User: The target is a GNAT family protein from Yimella.

Target sequence: MSLGVEETATGRLVGDVVLFWHSEKDRSGEVGYIFHPGVRGRGYAGEAVAALLDLGFGGLGLHRIVARINELNEASVRDVERLGFRREARTVESIWFKGGWATMLEYALLEREWAPRSQIPPVR

Starting binder: HPVKLVAQEKPQFQGASWLFERAADRHDDEKIRELAAKLKELEKKGLKGNEKAIKEYYKTEKKALEELLEILN

The two are predicted to dock like this:
Amino acid sequence: MSLGVEETATGRLVGDVVLFWHSEKDRSGEVGYIFHPGVRGRGYAGEAVAALLDLGFGGLGLHRIVARINELNEASVRDVERLGFRREARTVESIWFKGGWATMLEYALLEREWAPRSQIPPVR
Amino acid sequence: HPVKLVAQEKPQFQGASWLFERAADRHDDEKIRELAAKLKELEKKGLKGNEKAIKEYYKTEKKALEELLEILN
């Protein structure tokens, strides 16, 4: 499922987040996101992923949410680590992307690891 | 919060009815339950290539997301 990311001050759409699933039985989902170039670096990715985790865990009752990140995408790595995701795997040259093989970092978060943090405002 | 999530009618057909069934149970919400049941029927028709059912699916999914986001706010 896809959701828009709206900047609250302006009502402008600044990006999209995606929640998709791998297993209904295991209640396992995955997050992805794309932000417009002009708004990158404002902390919006971290805030939008936090809102998507509230939806996935609190709203939809998922047990586990993963993020797969190109190891060269240092901003996304910092964002998910700040949110408390654990790095669980490094998959060497596992994806063909933009004319080359990409090494992916696999991050995961459990519902029980997020629920306490959803009671505390995201990093300001 | 500097950003919020908004529901959209974007084309991504991966049947979400089971997610909204779980949401309805979790929040004891009859409106989400009705929308989840509708999504389930539209998924069956959409998998058979019914274009009207696919369009109604995205519209129904948006409504279900709006209800759920309202509960979470």
């Amino acid at each position: 499922m896809s959701l828009g990311v709206e900047e609250t001050a302006t009502g402008r759409l600044v990006g999209d987040v995606v929640l998709f699933w791998h297993s209904e039985k295991d209640r396992s989902g995955e997050v992805g996101y794309i932000f417009h170039p002009g708004v990158r670096g404002r902390g919006y990715a971290g805030e939008a992923v936090a809102a998507l985790l509230d939806l996935g865990f609190g709203g939809l009752g998922l047990h586990r949410i993963v993020a797969r990140i190109n190891e060269l995408n240092e901003a996304s790595v910092r964002d998910v680590e700040r949110l408390g995701f654990r790095r669980e795997a490094r998959t060497v040259e596992s994806i063909w992307f933009k004319g080359g093989w990409a090494t992916m970092l696999e991050y995961a978060l459990l519902e029980r690891e997020w629920a306490p943090r959803s009671q505390i405002p995201p990093v300001r | 919060h500097p950003v919020k999530l908004v529901a959209q009618e974007k084309p991504q057909f991966q049947g979400a009815s089971w997610l909204f069934e779980r949401a309805a149970d979790r929040h004891d919400d009859e409106k989400i339950r009705e929308l989840a049941a509708k999504l389930k029927e539209l998924e069956k028709k959409g998998l058979k290539g019914n274009e009207k059912a696919i369009k109604e699916y995205y519209k129904t999914e948006k409504k279900a997301l709006e209800e759920l986001l309202e509960i979470l706010n």

Model: All structures and effects described here are computed predictions and may not reflect real binding.

User: Is the binder mutant with Leu19Ala, Leu65Met and Leu68Ile an improvement over the starting design?

Model: No, it's predicted to be a big step backward. The original leucines cover a hydrophobic patch on the target: Leu19 meets Trp21, Leu60 and Leu62, Leu65 meets Met1 and Leu3, and Leu68 meets Leu55, Gly59 and Leu60. The mutant has no reliable pose, and the replacements can't be judged separately.

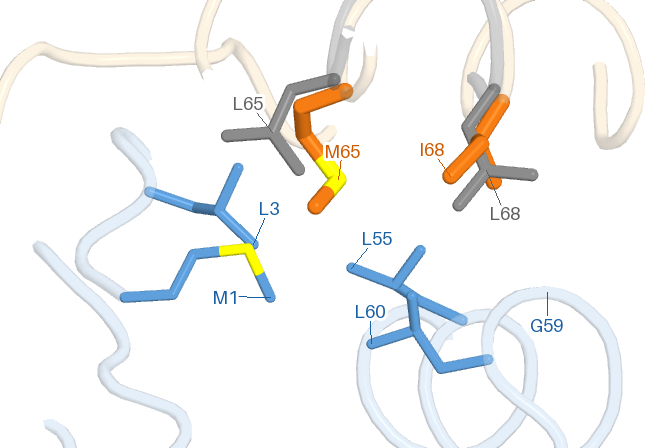
Leu65Met and Leu68Ile near target Met1, Leu3, Leu55 and Leu60, with old side chains gray, new ones orange and target residues blue. Throughout, dashed lines are the polar contacts of just the one model drawn; a bond that most other predictions lack is treated as absent in the text.

User: Is binding impaired by Arg22Glu?

Model: Yes, predicted binding is impaired. Binder Arg22 lies against target Arg27, so reversing its charge might seem helpful, yet no dependable pose emerges. The contacts don't explain this loss.

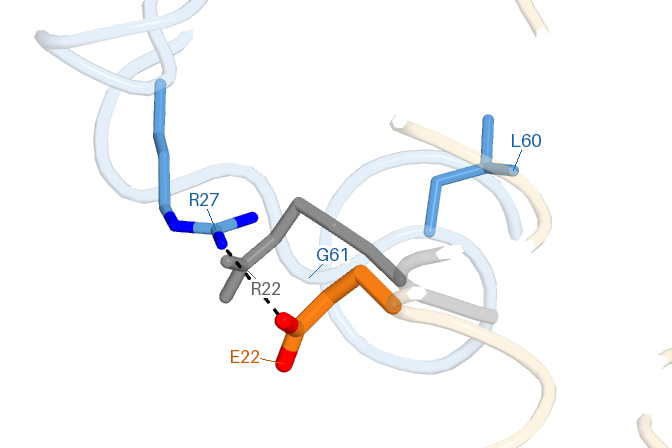
Arg22Glu beside target Arg27, Leu60 and Gly61.

User: True or false: Pro2Lys, Gln14Glu and Leu65Ile together make a weaker binder.

Model: True, it's predicted to become weaker, with an uncertain pose. Binder Pro2 rests on target Tyr44 and Glu47, while Gln14 hydrogen-bonds to the backbone of target Trp21. Disturbing either, or reshaping Leu65, could be responsible.

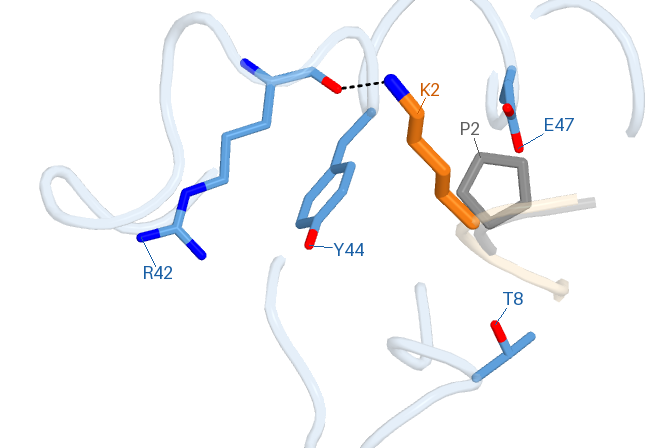
Pro2Lys near target Thr8, Tyr44 and Glu47.

User: Say we engineered Ala16Asn into the binder. Gain, loss, or no real change?

Model: A large predicted loss. Binder Ala16 sits in the first helix, against target Trp21. The mutant can't be placed reliably, perhaps because asparagine is too bulky there.

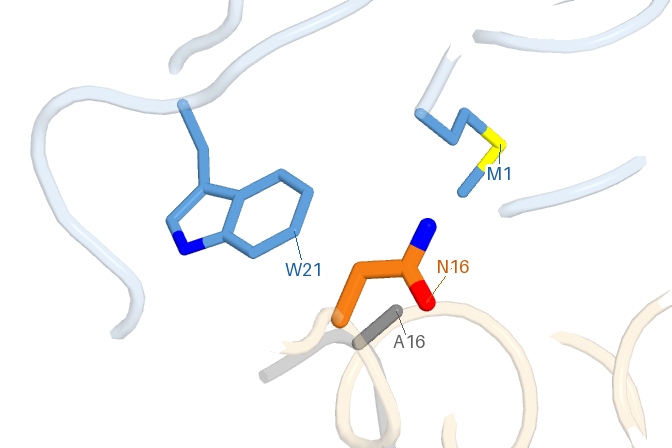
Ala16Asn, laid onto the earlier pose, near target Met1 and Trp21.

User: Judge the mutant with Gly15Asn, Arg22His and Leu68Glu: does binding drop?

Model: Yes, it's expected to drop, and the pose is unresolved. Binder Gly15 only grazes target Trp21, and Arg22 adjoins target Arg27. Leu68Glu would put a charge against target Leu55 and Leu60, a plausible but unisolated cause.

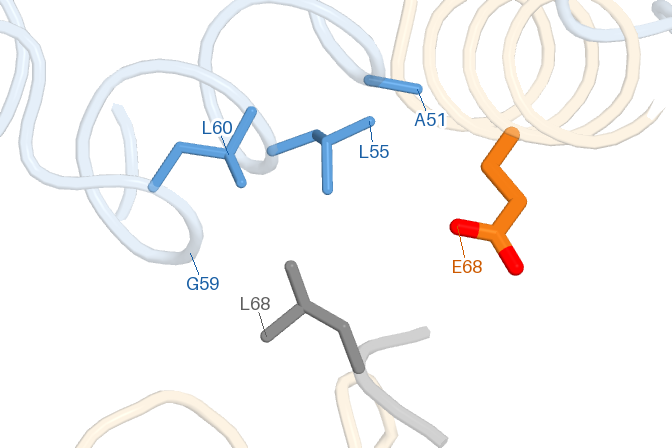
Leu68Glu, laid onto the earlier pose, near target Leu55, Gly59 and Leu60.

User: Does Leu72Lys improve on the best design so far?

Model: No, it's a major step backward in the predictions. Binder Leu72, in the third helix, covers target Leu55 and Gly59. Lysine yields no trustworthy pose, suggesting that this spot prefers a nonpolar side chain.

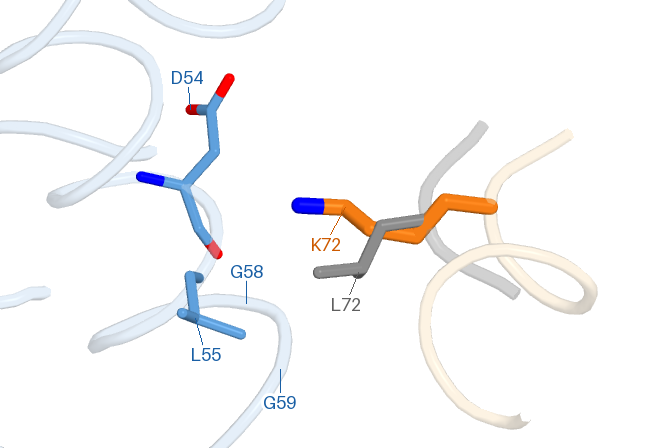
Leu72Lys, laid onto the earlier pose, near target Asp54, Leu55 and Gly59.

User: Does His27Phe impair binding?

Model: Not at all; predicted binding is enhanced. Binder His27, in the first helix, hydrogen-bonds to the backbone of target Gly58 and Gly59. Phenylalanine gives up those bonds but stays against Gly59 and reaches target Val123. The added nonpolar contact apparently outweighs them, along with binder Arg26's lost bond to target Phe57. This becomes the best design so far.

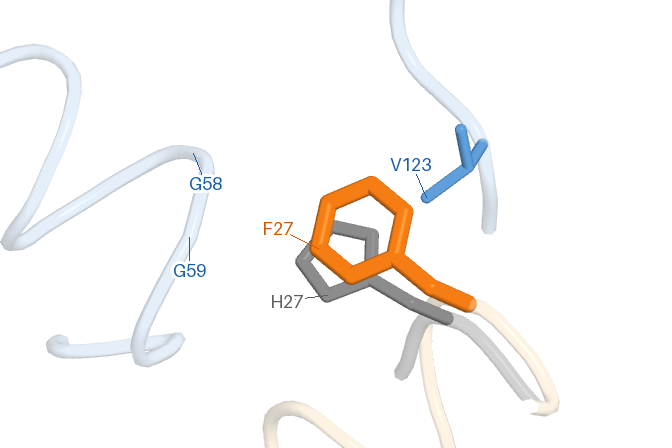
His27Phe beside target Gly58, Gly59 and Val123.

User: True or false: adding Ala16Gly weakens the binder.

Model: True, it's predicted to become much weaker, with no settled pose. Glycine removes the methyl group facing target Trp21 and may also loosen the binder's helix.

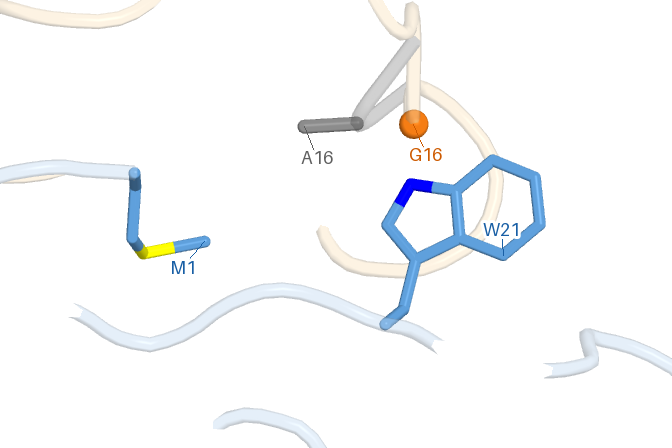
Ala16Gly near target Met1 and Trp21.

User: Suppose we introduce Ala16Ser, Asp29Ser and Glu61Asn. Gain, loss, or no real change?

Model: A large predicted gain. Binder Ser16 keeps the contact with target Trp21, position 29 still has no steady partner, and position 61 still only brushes target Met1. Elsewhere, binder Leu5 picks up target Val17 and binder Gln12 picks up Met1, while binder Gln8 leaves target Leu3. These shifts don't clearly explain the gain or single out a replacement. All three join Phe27 in the best design so far.

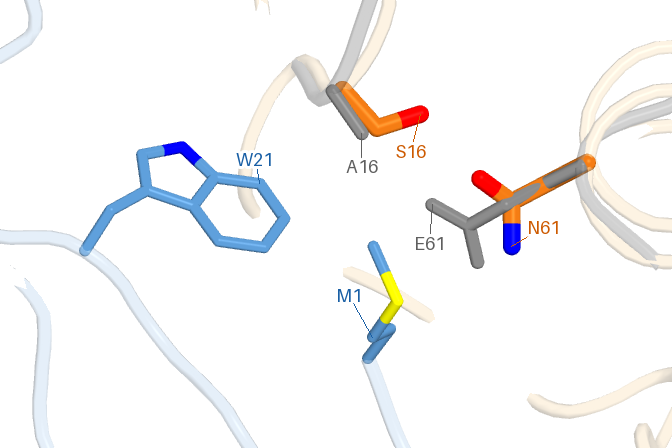
Ala16Ser and Glu61Asn near target Met1 and Trp21.

User: Judge the Leu65Phe mutant: does binding drop?

Model: Yes, it drops sharply in the predictions. Binder Leu65 fits against target Met1, Leu3 and Leu55. Phenylalanine reaches target Trp21 and Leu60 but loses Leu3. Binder Leu5 also loses target Leu3 and Val17, and binder Leu19 loses target Leu62, so the ring may crowd its neighbours out of place.

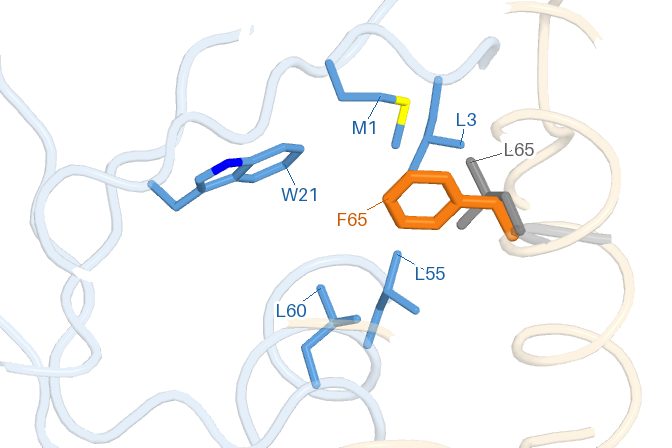
Leu65Phe among target Met1, Leu3, Trp21, Leu55 and Leu60.

User: Is the mutant with Leu5Asn, Gln8Glu and Gln14Leu an improvement?

Model: No, it's predicted to be a long step backward, without a credible pose. Leu5, on the binder's strand, nestles among target Leu3, Val17, Ala51 and Leu52, which should suit asparagine poorly. Binder Gln8 and Gln14 hydrogen-bond to the backbone of target Gly4 and Trp21, respectively, so those replacements could contribute too.

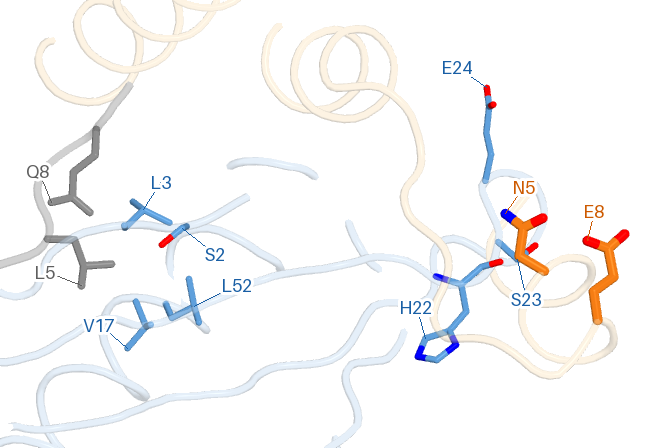
Leu5Asn and Gln8Glu, laid onto the earlier pose, near target Ser2, Leu3, Val17 and Leu52.

User: Is binding impaired by Leu5Val, Val6Arg and Leu65Met?

Model: Yes, severely, according to the predictions. Binder Arg6 keeps the backbone pairing with target Gly4 and adds a salt bridge to target Glu6, while Met65 keeps leucine's partners. But the shorter Val5 retains only target Ala51, so an underfilled pocket is one likely factor.

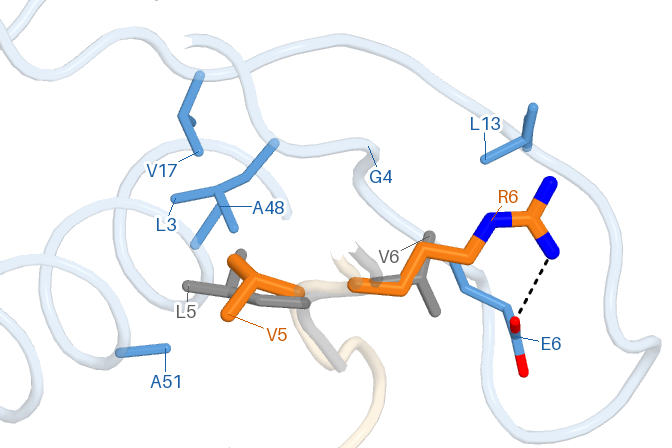
Leu5Val and Val6Arg near target Leu3, Glu6, Val17 and Ala51.

User: True or false: Leu5Ile, Leu19Gly and Leu68Tyr make a weaker binder.

Model: True, far weaker in the predictions, and it can't be positioned with confidence. All three binder sites face hydrophobic target surface. Gly19 removes a side chain, Tyr68 adds bulk and Ile5 shifts the branching, so any could spoil the fit.

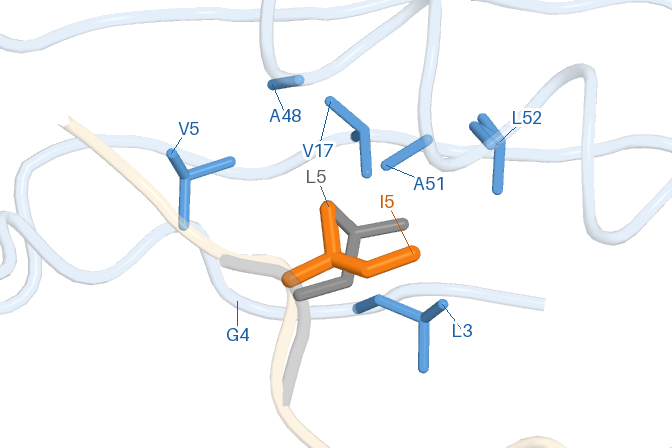
Leu5Ile near target Leu3, Val17, Ala51 and Leu52.

User: Say we combine Arg22Lys, Arg26Phe and Leu72Ala. Gain, loss, or no real change?

Model: A heavy predicted loss. Binder Lys22 no longer contacts target Arg27. Phe26 meets target Gly58, Pro122 and Val123 but lacks arginine's hydrogen bond to the Gly58 backbone. Ala72 leaves target Leu55 and Gly59 and scarcely reaches Ile120. Each lost contact could matter.

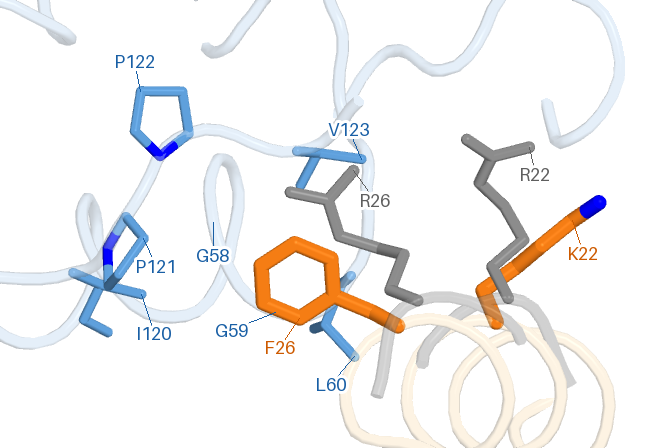
Arg26Phe and Arg22Lys near target Gly58, Leu60, Pro122 and Val123.

User: Judge Gln14Trp: does binding drop?

Model: Yes, the modelled binding drops. Binder Gln14, in a loop, touches target Trp21 and hydrogen-bonds to its backbone. Tryptophan loses the bond and makes only glancing contact. New contacts from binder Gln12 and Phe13 apparently don't compensate.

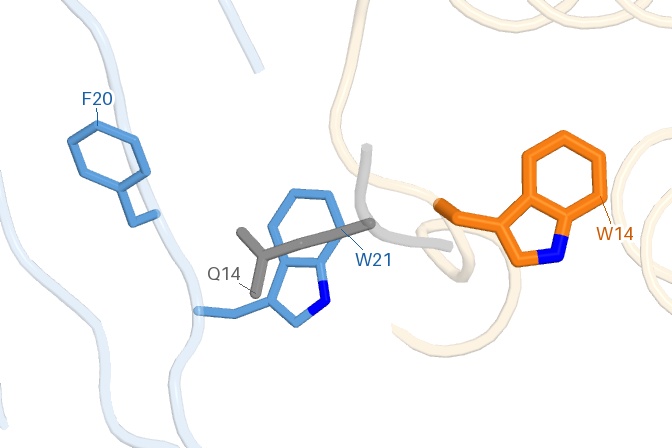
Gln14Trp beside target Phe20 and Trp21.

User: Do Pro2Glu, Leu5Ile and Ala23Val improve on the best design so far?

Model: No, the predicted step backward is large. Binder Glu2 keeps the backbone bonds to target Thr8 but brings a like charge near target Glu47. Ile5 trades target Val17 for Leu55. Val23 reaches target Leu60, while binder Phe20 loses it and binder Leu19 loses target Leu62. Both repulsion and disturbed packing may contribute.

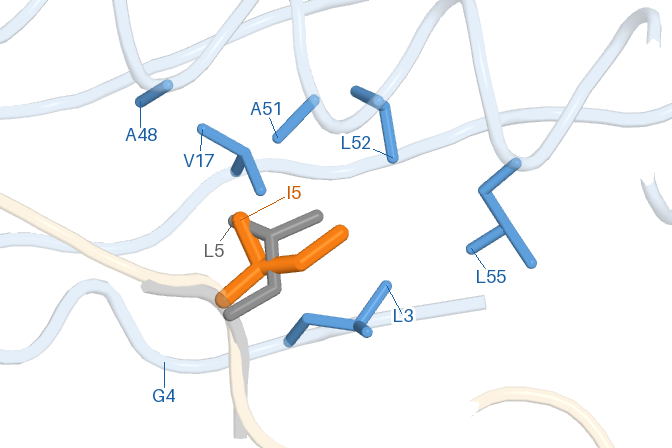
Leu5Ile near target Leu3, Val17, Leu52 and Leu55.

User: Do Pro2Leu, Ala23Ser and Leu68Met impair binding?

Model: Yes, it's predicted to be greatly impaired, with no convincing pose. Binder Ala23 hardly reaches target Gly59. Losing Pro2's rigidity or Leu68's fit against target Leu55 and Leu60 might matter more, but the cause remains open.

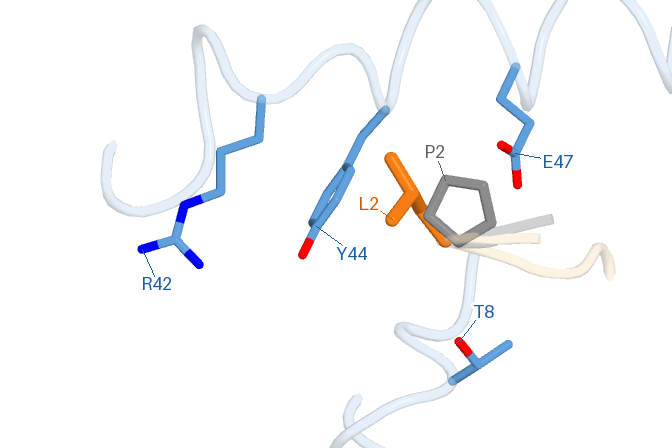
Pro2Leu near target Thr8, Tyr44 and Glu47.

User: True or false: Arg26Phe alone weakens the binder.

Model: True, it's expected to become much weaker. Binder Arg26 hydrogen-bonds to the backbone of target Gly58 and lies along target Gly61 and Val123, whereas phenylalanine merely skims Gly58. Binder Gln14 also loses its bond to target Trp21. Both Phe26 mutants lack the Gly58 bond, suggesting that this position needs a hydrogen-bond donor.

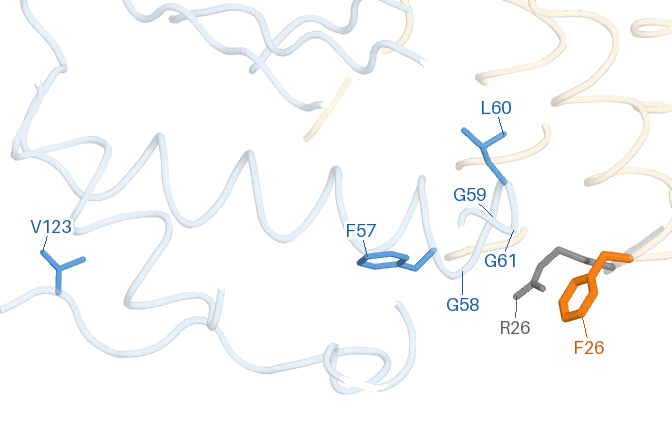
Arg26Phe near target Gly58, Gly61 and Val123.

User: Which design is best overall?

Model: The one with Ala16Ser, His27Phe, Asp29Ser and Glu61Asn. It has a confidently modelled interface and is predicted to bind far better than the start.

Final binder: HPVKLVAQEKPQFQGSSWLFERAADRFDSEKIRELAAKLKELEKKGLKGNEKAIKEYYKTNKKALEELLEILN

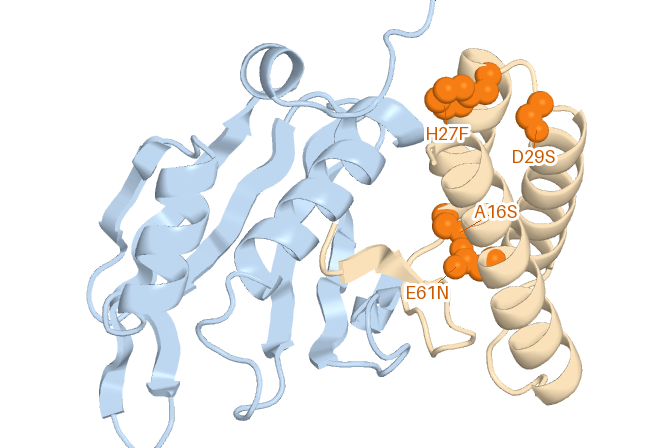
The final complex, with the target pale blue, the binder pale orange and the changed side chains as orange spheres.

User: What does this target want from a binder?

Model: The predictions favor a strand whose backbone, at binder Pro2, Lys4 and Val6, pairs with target Thr8, Glu6 and Gly4. They also favor leucines at binder positions 5, 19, 65, 68 and 72, covering the hydrophobic surface around target Leu3, Leu55 and Leu60, although only 65 and 72 are tested alone.

Around that patch, they favor binder Gln14 and Arg26 for hydrogen bonds to the target backbone, alanine or serine at 16 against target Trp21, arginine over glutamate at 22, and phenylalanine at 27 against target Gly59 and Val123.

They argue against charge or extra bulk in the leucine patch, shortening those leucines, glycine or asparagine at 16, and aromatic rings at 14 or 26. An added contact seems to help only when the surrounding fit survives.